The target is a protein from Gammaproteobacteria, annotated as a predicted transcriptional regulator; the sequence used here may be a single domain of it. The site combines one face of a helix near the N-terminus with a nearby strand and a partly hydrophobic patch. The binder is a nanobody (VHH) of 122 residues.

Target sequence: MTTARIGVMPEHMIRRRMLAIAKGAYIPEPGEPKVWYASMKAASAVFSEENMNLLRIIDEKKPETVSELAELTGRAKSNLSVTLKNLEQKSLIRMVAGKGKAKKPVAMFTDVEIVISLAFERRFEALQVA

Starting nanobody: QVQLVESGGGLVQAGASLRLSCAASGSGLNSINAILGWYRQAPGKQRELVAAILTIFDSKNYADSVKGRFTISRDRAKNMVYLQMNSLKPEDTAVYYCNFRASGLDGDEESWGQGTQVTVSS

Computed backbone of the complex, before any changes:
Amino acid sequence: MTTARIGVMPEHMIRRRMLAIAKGAYIPEPGEPKVWYASMKAASAVFSEENMNLLRIIDEKKPETVSELAELTGRAKSNLSVTLKNLEQKSLIRMVAGKGKAKKPVAMFTDVEIVISLAFERRFEALQVA
Amino acid sequence: QVQLVESGGGLVQAGASLRLSCAASGSGLNSINAILGWYRQAPGKQRELVAAILTIFDSKNYADSVKGRFTISRDRAKNMVYLQMNSLKPEDTAVYYCNFRASGLDGDEESWGQGTQVTVSS
């Protein structure tokens, strides 16, 4: 079981953190969220209930094909294929070789932790990036 | 892995302009927290960030020494990043490097180009 740990903070703090890293002025701590969203709305568009439920089904049922996943979820295969491509682009799944010519989805995460932290915000506000 | 190739460097006189280009290719360009940057390094000096585009909201940032003279831009369709350098000064002489840095749920990635020499004579 693997947990995605992501952060949410105002856009200007994300910029400050990114610039400080690029300038060598900041080194992220182990366990610090690597991916930051400017709002809960942006984060929830990626980690929606629908997406998290799909990841759980993939991890629990381990379908061998997209067609099998379509049956498990009651979704049209064509719509599901689009969703799986989007999830792969966001690193929520990988499409790996199965048996024969079929590819199967593998969930990268089953859990998500969303961090909103005054301590991180204070740290990033204090970074010297001018 | 993203690969980067710079071009457009050369020898010019003070006051002239140059446009550097960086061609980006490979997987990983879709990261949501990424920075596309130009760095420079003169002999015996530390490499410094000159200009950057942050993929979040396409924010741009410039070193104070180049503000008003340099402009970073990109063409997403061609995966190109540009650095327009105007009013060049001898102190702008350096090797210029294109850089891609990204953080994703599956890890961090950083790529550097080979560098392109810019020499500004007085």

Residues are numbered sequentially along each chain, not by an antibody scheme. Nothing here is measured: every structure and every effect on binding is computed.

At the start, the nanobody's CDR2 lies along the target helix, with Leu54 against target Arg15, Met18 and Leu19. CDR1 meets the target strand from Val35 to Tyr37. In CDR3, Leu105 rests on target Val35, Phe47 and Phe109, and Asp108 forms a salt bridge with target Lys34. Each trial mutates the template, meaning the best design so far, and is compared with it.

## Trial 1: A52W, S59D, L105F

The variant carrying A52W, S59D and L105F is predicted to bind much worse than the template. In CDR2, Trp52 presses on target Leu19 and Lys23, where alanine only grazed Leu19, and Asp59 forms a salt bridge with target Arg15. In CDR3, Phe105 keeps leucine's partners and adds target Ala4, Ile6 and Ser91. Binder Asn61, however, loses target Leu19. The tryptophan may crowd the helix, but no mutation is tested alone.

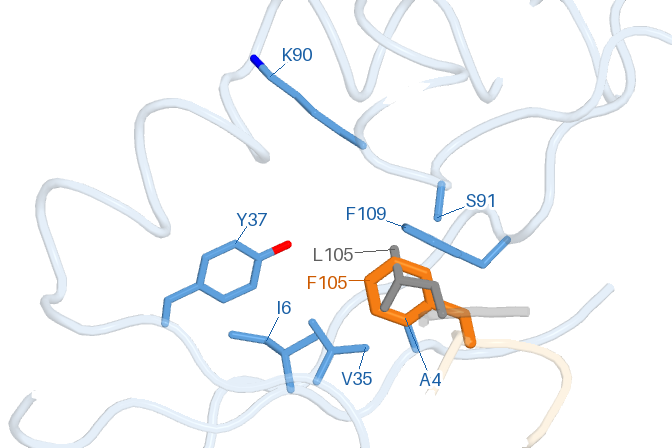
L105F, with the old side chain in gray, the new one in orange, and target residues including Ile6, Val35 and Phe109 in blue. Dashes in these pictures mark polar contacts in a single prediction; some don't hold up in repeat predictions, and the text doesn't count them.

## Trial 2: S59D, R101Y, D108V

Together, S59D, R101Y and D108V are predicted to be neutral for binding. Asp59 again pairs with target Arg15, and Tyr101 takes over arginine's contact with target Ile21. Val108 gives up the salt bridge to target Lys34 and only brushes it. One salt bridge may offset the other, or both may be too exposed to water to matter much.

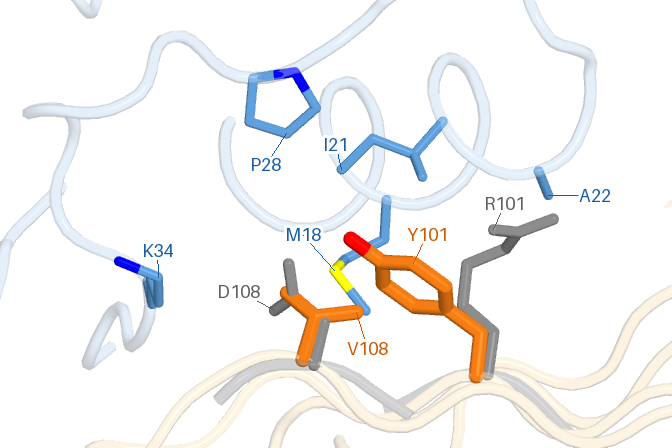
R101Y and D108V with target Met18, Ile21, Ala22 and Lys34.

## Trial 3: F57D

Per the model, F57D probably does not alter affinity for the target. Phe57 in CDR2 lay against target Glu11 and Ala38. Aspartate gains a salt bridge with target Arg15 but also sits close to the like charge of Glu11, so attraction and repulsion plausibly cancel.

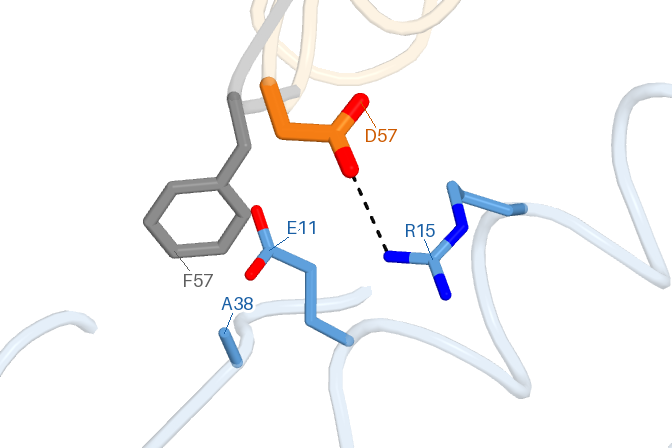
F57D with target Glu11, Arg15 and Ala38.

## Trial 4: L29R

The interface with L29R is likely better than the template's, and this variant becomes the new template. Neither leucine nor arginine at this CDR1 position makes steady contact with the target. The only addition is that framework Tyr39 settles against target Ala22, so the contacts offer little explanation.

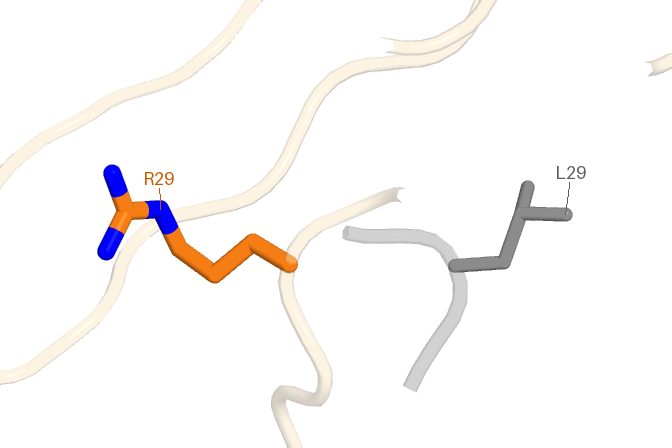
L29R, with the old binder laid onto the new pose and no target residue close enough to draw.

## Trial 5: G107V

Predicted affinity after G107V is essentially unchanged. Gly107 in CDR3 skimmed target Lys34, and valine has no steady partner. Binder Ser103 gains a hydrogen bond to the backbone of that lysine, and binder Phe57 reaches target Arg15, but neither brings a clear benefit.

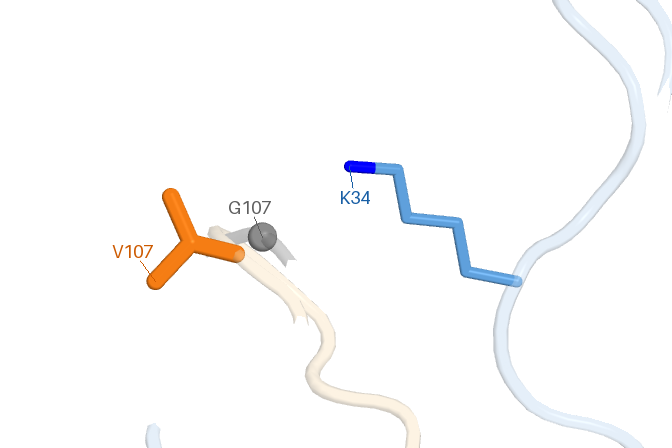
G107V with target Lys34.

## Trial 6: G104L, G107V, D108V

Next to the template, the variant with G104L, G107V and D108V is expected to bind better, and all three mutations are carried forward. Val108 replaces the salt bridge to target Lys34 with nonpolar contact. Val107 only grazes that lysine, and Leu104 lightly touches target Lys34, Val35 and Ser91.

CDR1 also engages more: Arg29 hydrogen-bonds to target Ser91, Asn30 makes a backbone hydrogen bond with target Gln89, and Asn33 leans on target Trp36. Replacing two flexible glycines may steady CDR3 and its neighboring loop. G107V was neutral alone, but the credit cannot be assigned to either of the others.

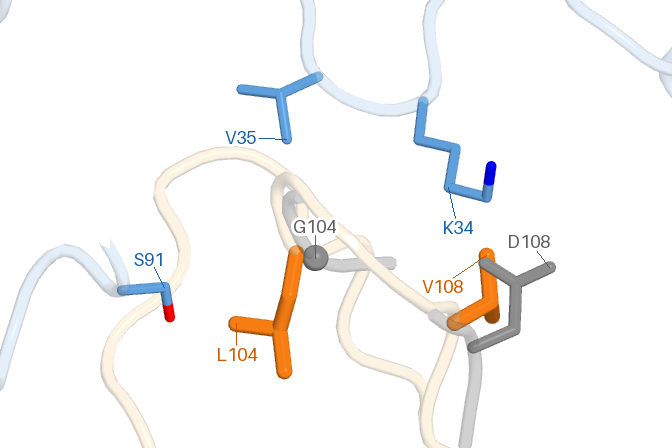
G104L and D108V with target Lys34, Val35 and Ser91.

## Trial 7: R101Y

The R101Y variant is judged equivalent to the template in predicted binding. Tyrosine lies on target Ile21 just as arginine did, while binder Ile35 picks up target Met18 and Ala22. This CDR3 position seems to need no positive charge, since either side chain offers a nonpolar surface to the isoleucine.

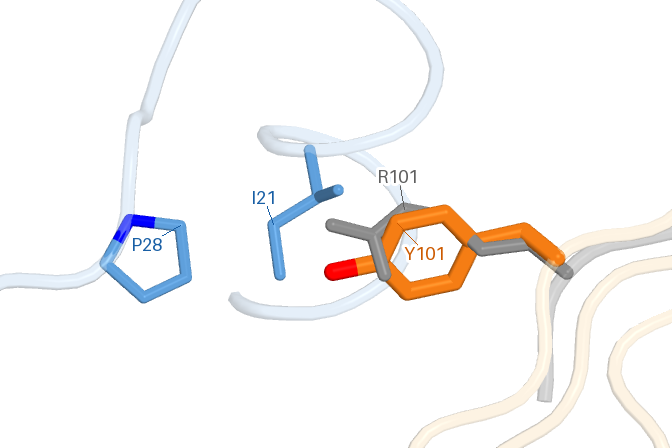
R101Y with target Ile21 and Pro28.

## Trial 8: N30W, N33F, L104I

In combination, N30W, N33F and L104I are predicted to be unfavorable for binding. Trp30 loses asparagine's backbone hydrogen bond with target Gln89. Phe33 reaches target Val35, Tyr37 and Lys90, but the hydrogen bond to the backbone of target Trp36 disappears. Ile104 remains peripheral. Binder Ile32 also leaves target Val35 and Tyr37, which suggests that the aromatic rings disturb the fit of CDR1 along the strand.

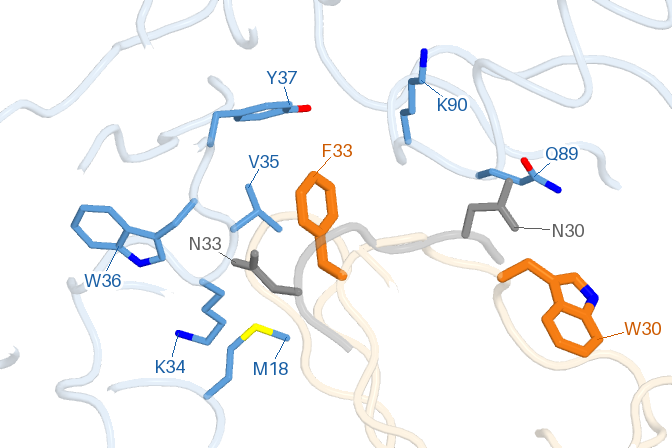
N33F and N30W with target Val35, Trp36, Tyr37, Gln89 and Lys90.

## Trial 9: E109S

According to the model, E109S probably leaves affinity where it is. Neither glutamate nor serine at this CDR3 position has a steady partner on the target, and no other contact changes. The charge appears dispensable.

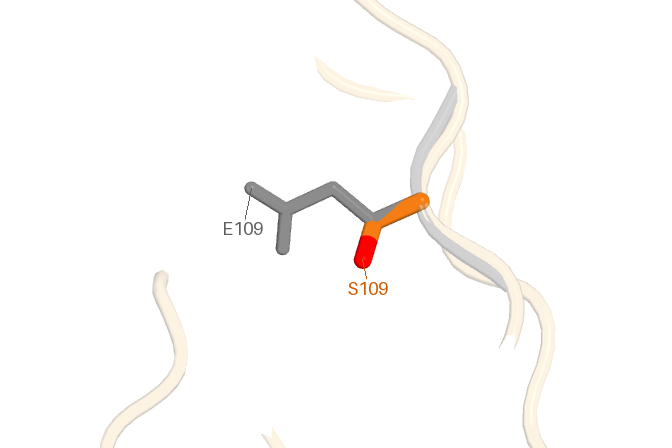
E109S, with no target residue close enough to draw.

## Trial 10: R29Y, I32L, V107E

With R29Y, I32L and V107E, the modelled interface is likely worse than the template's. Tyr29 loses arginine's hydrogen bond to target Ser91. Leu32 leaves target Val35 and Tyr37 and only skims Gln89 and Lys90, while Glu107 forms no salt bridge with target Lys34. Binder Asn30 and Asn33 lose their hydrogen bonds too. As in trial 8, the decline accompanies a looser hold by CDR1, though no single cause is isolated.

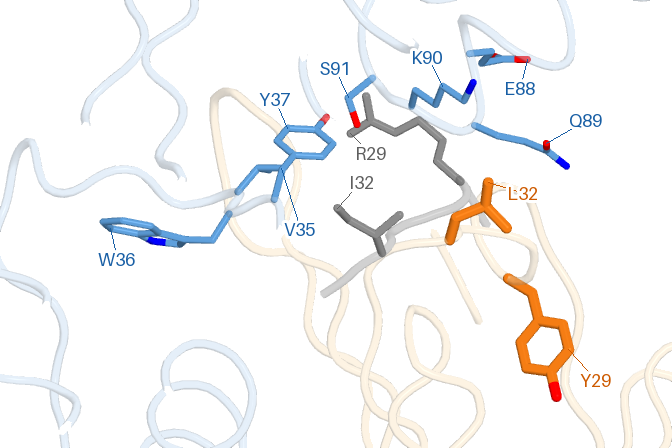
I32L and R29Y with target Val35, Tyr37, Gln89, Lys90 and Ser91.

## Trial 11: L54W, F57L, N61R

Predicted affinity after L54W, F57L and N61R is sharply reduced, and the model cannot place the nanobody reliably. All three positions face the target helix in the template: Leu54 covers Arg15, Met18 and Leu19, Phe57 meets Glu11, and Asn61 touches Leu19. Tryptophan may be too large, and arginine may be repelled by the helix's basic residues, but there is no dependable structure to check either idea.

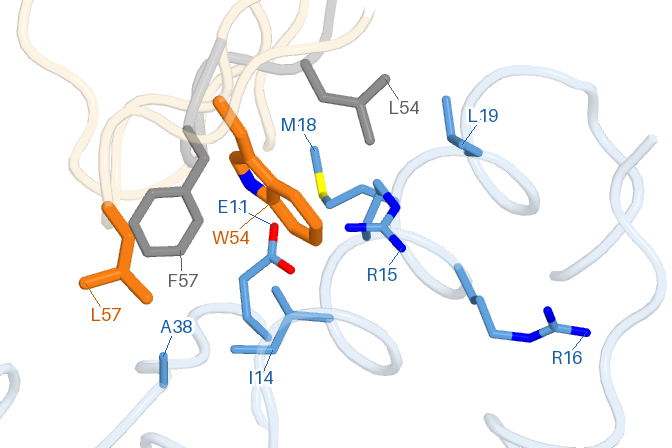
L54W and F57L with target Glu11, Arg15, Met18 and Leu19.

## Trial 12: N61R, R101N, S103V

Compared with the template, the variant with N61R, R101N and S103V is expected to bind far worse, again without a reliable placement. In the template, Asn61 touches target Leu19, Arg101 covers target Ile21, and Ser103 hydrogen-bonds to the backbone of target Lys34. Valine has no hydroxyl for such a bond, and asparagine offers isoleucine less surface. N61R is shared with trial 11, which makes it suspect without proving it responsible.

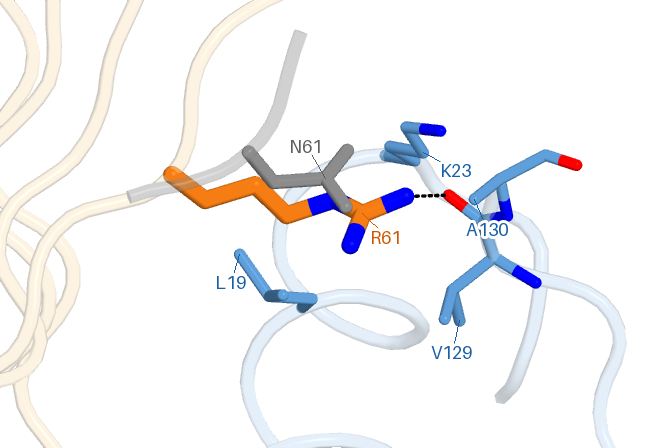
N61R with target Leu19 and Lys23.

## Trial 13: F57R, L105Y, D106L

The variant carrying F57R, L105Y and D106L is predicted to bind better, and it becomes the template. Arg57 turns phenylalanine's contact with target Glu11 into a salt bridge, although it lies near the like charge of target Arg15. Tyr105 keeps target Val35, Phe47, Leu92 and Phe109, adds Ile6 and Ser91, and hydrogen-bonds to target Tyr37. Leu106 rests on target Thr2 and Ala4, whereas aspartate touched target Met108.

Tyrosine seems suited to a hydrophobic patch with a polar group at its edge. The changes together apparently outweigh the lost hydrogen bonds of binder Arg29 and Asn30.

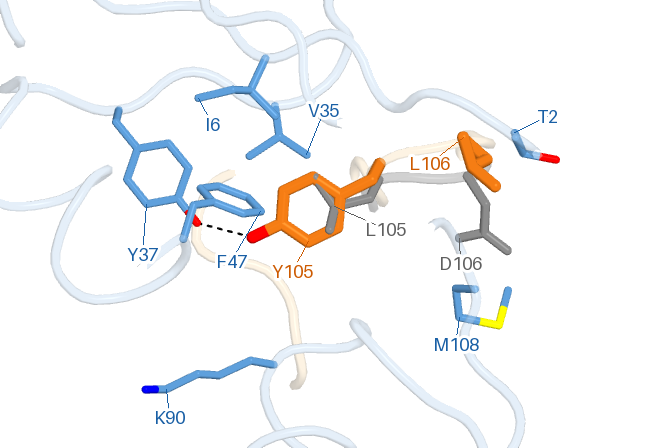
L105Y and D106L with target Thr2, Ile6, Val35, Tyr37 and Phe47.

## Trial 14: L54N, S103N, L104K

As a set, L54N, S103N and L104K are strongly unfavorable for predicted binding, and no trustworthy complex emerges. Asn54 puts a polar group where leucine covered target Met18 and Leu19. Asn103 replaces the serine bonded to the backbone of target Lys34, and Lys104 adds positive charge near that lysine. Any of these could contribute.

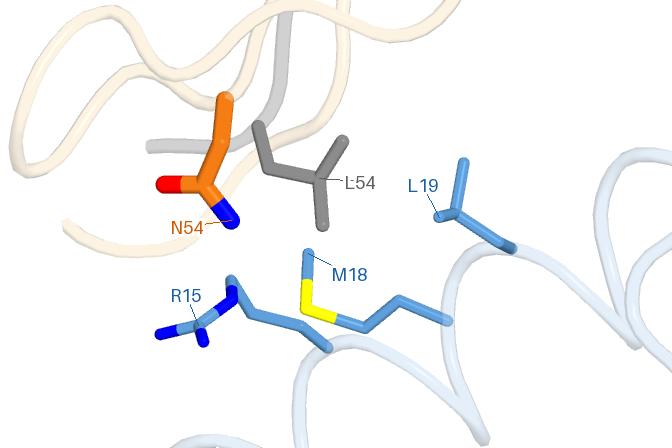
L54N with target Arg15, Met18 and Leu19, the variant laid onto the earlier design's pose.

## Trial 15: A52I, R57N, Y105Q

Per the model, combining A52I, R57N and Y105Q probably lowers affinity. Ile52 makes more contact than alanine, meeting target Leu19 and Ala22. Asn57 touches target Arg15 but has no salt bridge to Glu11. Gln105 keeps target Phe47 and Phe109 and bonds to the backbone of target Lys90, yet loses Ile6, Val35, Leu92 and the bond to Tyr37. Glutamine probably covers this patch less well than a ring, although the other mutations may share the cost.

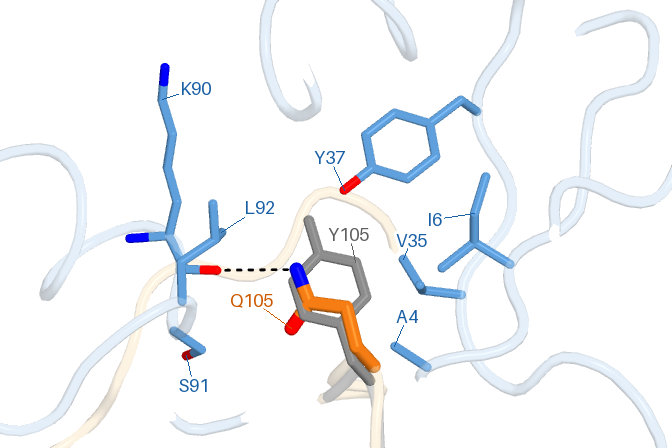
Y105Q with target Ala4, Ile6, Val35, Tyr37 and Lys90.

## Trial 16: L104R

The interface with L104R is likely much worse than the template's. Leucine made only light contact with target Lys34, Val35 and Ser91, and arginine merely grazes target Lys90. Farther away, binder Asn33 stops leaning on target Trp36, and binder Leu54 loses target Leu19. A positive charge near two target lysines may shift the whole nanobody, so even a lightly touching position can matter.

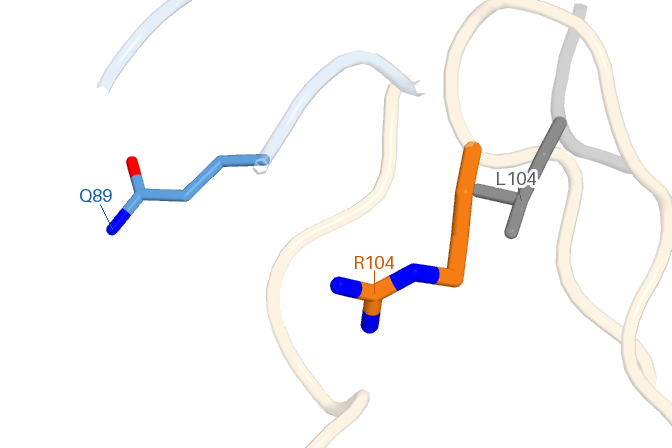
L104R with target Gln89, the old binder laid onto the new pose.

## Trial 17: L104G, Y105L, L106D

Predicted affinity after L104G, Y105L and L106D is reduced. These mutations restore three starting residues in CDR3. Gly104 stays in faint contact, Leu105 loses target Ile6 and the hydrogen bond to target Tyr37, and Asp106 leaves target Thr2 and Ala4. Arg57 is still present, so the comparison shows that the template's CDR3 trio contributes as a group, probably by covering more of the patch.

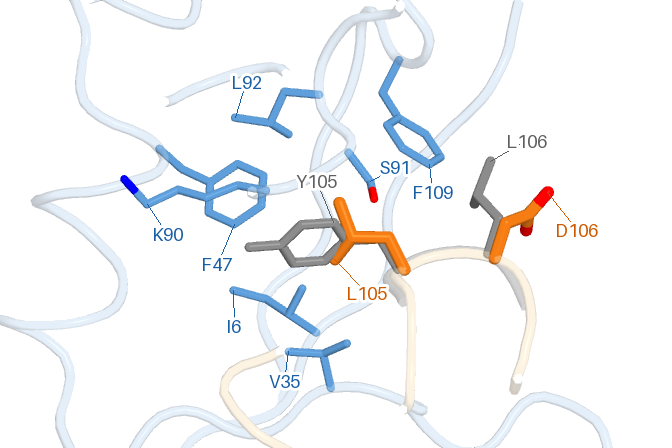
Y105L and L106D with target Ile6, Val35, Phe47, Leu92 and Phe109.

## Trial 18: L54F

Next to the template, the L54F variant is expected to bind far worse. Phenylalanine touches the same target residues as leucine: Arg15, Met18 and Leu19. However, binder Ile56 loses target Glu11 and Ile14, and binder Asn33 shifts from leaning on target Trp36 to Met18. The rigid ring seems to displace its neighbors, suggesting that shape matters here as well as hydrophobicity.

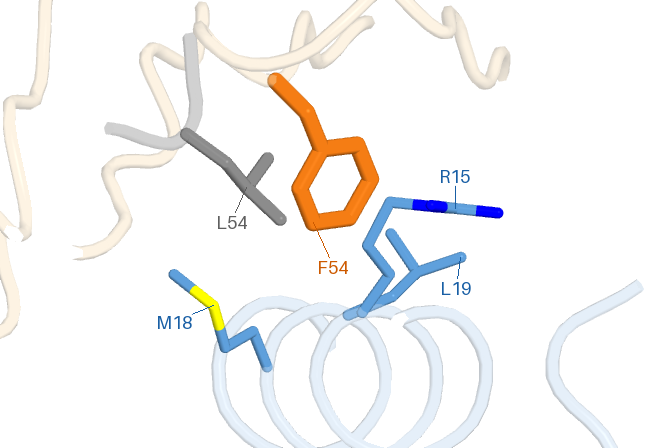
L54F with target Arg15, Met18 and Leu19.

## The final design

The best design is the one from trial 13, carrying L29R, F57R, G104L, L105Y, D106L, G107V and D108V. Its modelled interface is confident, and it is predicted to bind far better than the starting nanobody.

Final nanobody: QVQLVESGGGLVQAGASLRLSCAASGSGRNSINAILGWYRQAPGKQRELVAAILTIRDSKNYADSVKGRFTISRDRAKNMVYLQMNSLKPEDTAVYYCNFRASLYLVVEESWGQGTQVTVSS

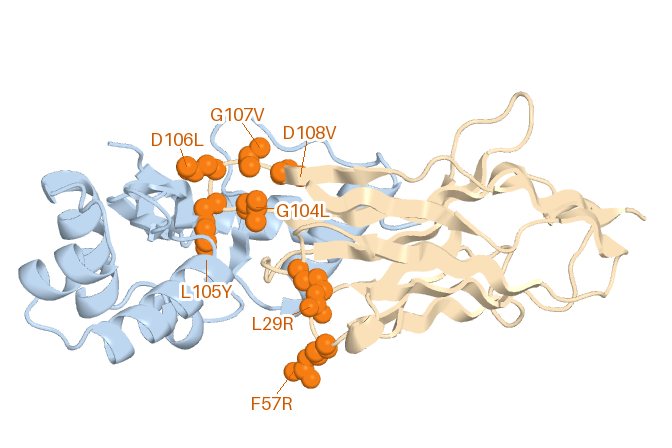
The final complex, with the target in pale blue, the binder in pale orange and the side chains that differ from the start as orange spheres.

## What the target wants

On the target helix, the predictions favor a medium-sized aliphatic side chain over Met18 and Leu19, supplied by binder Leu54 and flanked by Ile56. Phenylalanine at 54 is costly alone, and tryptophan and asparagine appear only in much poorer variants. Binder position 57 is more tolerant, with arginine able to pair with target Glu11. Variants that enlarge binder Ala52 or put arginine at 61 fare worse, though always alongside other mutations.

Along the target strand, the predictions favor keeping binder Ile32 against Val35 and Tyr37, and the small polar Asn33 and Ser103 bonded to the backbone of target Trp36 and Lys34. Binder Arg29 is preferred to leucine, for reasons that remain unclear.

At the patch formed by target Ile6, Val35, Phe47, Leu92 and Phe109, the favored combination is binder Tyr105, hydrogen-bonded to target Tyr37, between leucines at 104 and 106. Positive charge at binder position 104 is best avoided. Binder positions 101, 107 and 109 accept the substitutions tested singly, and the salt bridge from 108 to target Lys34 appears expendable.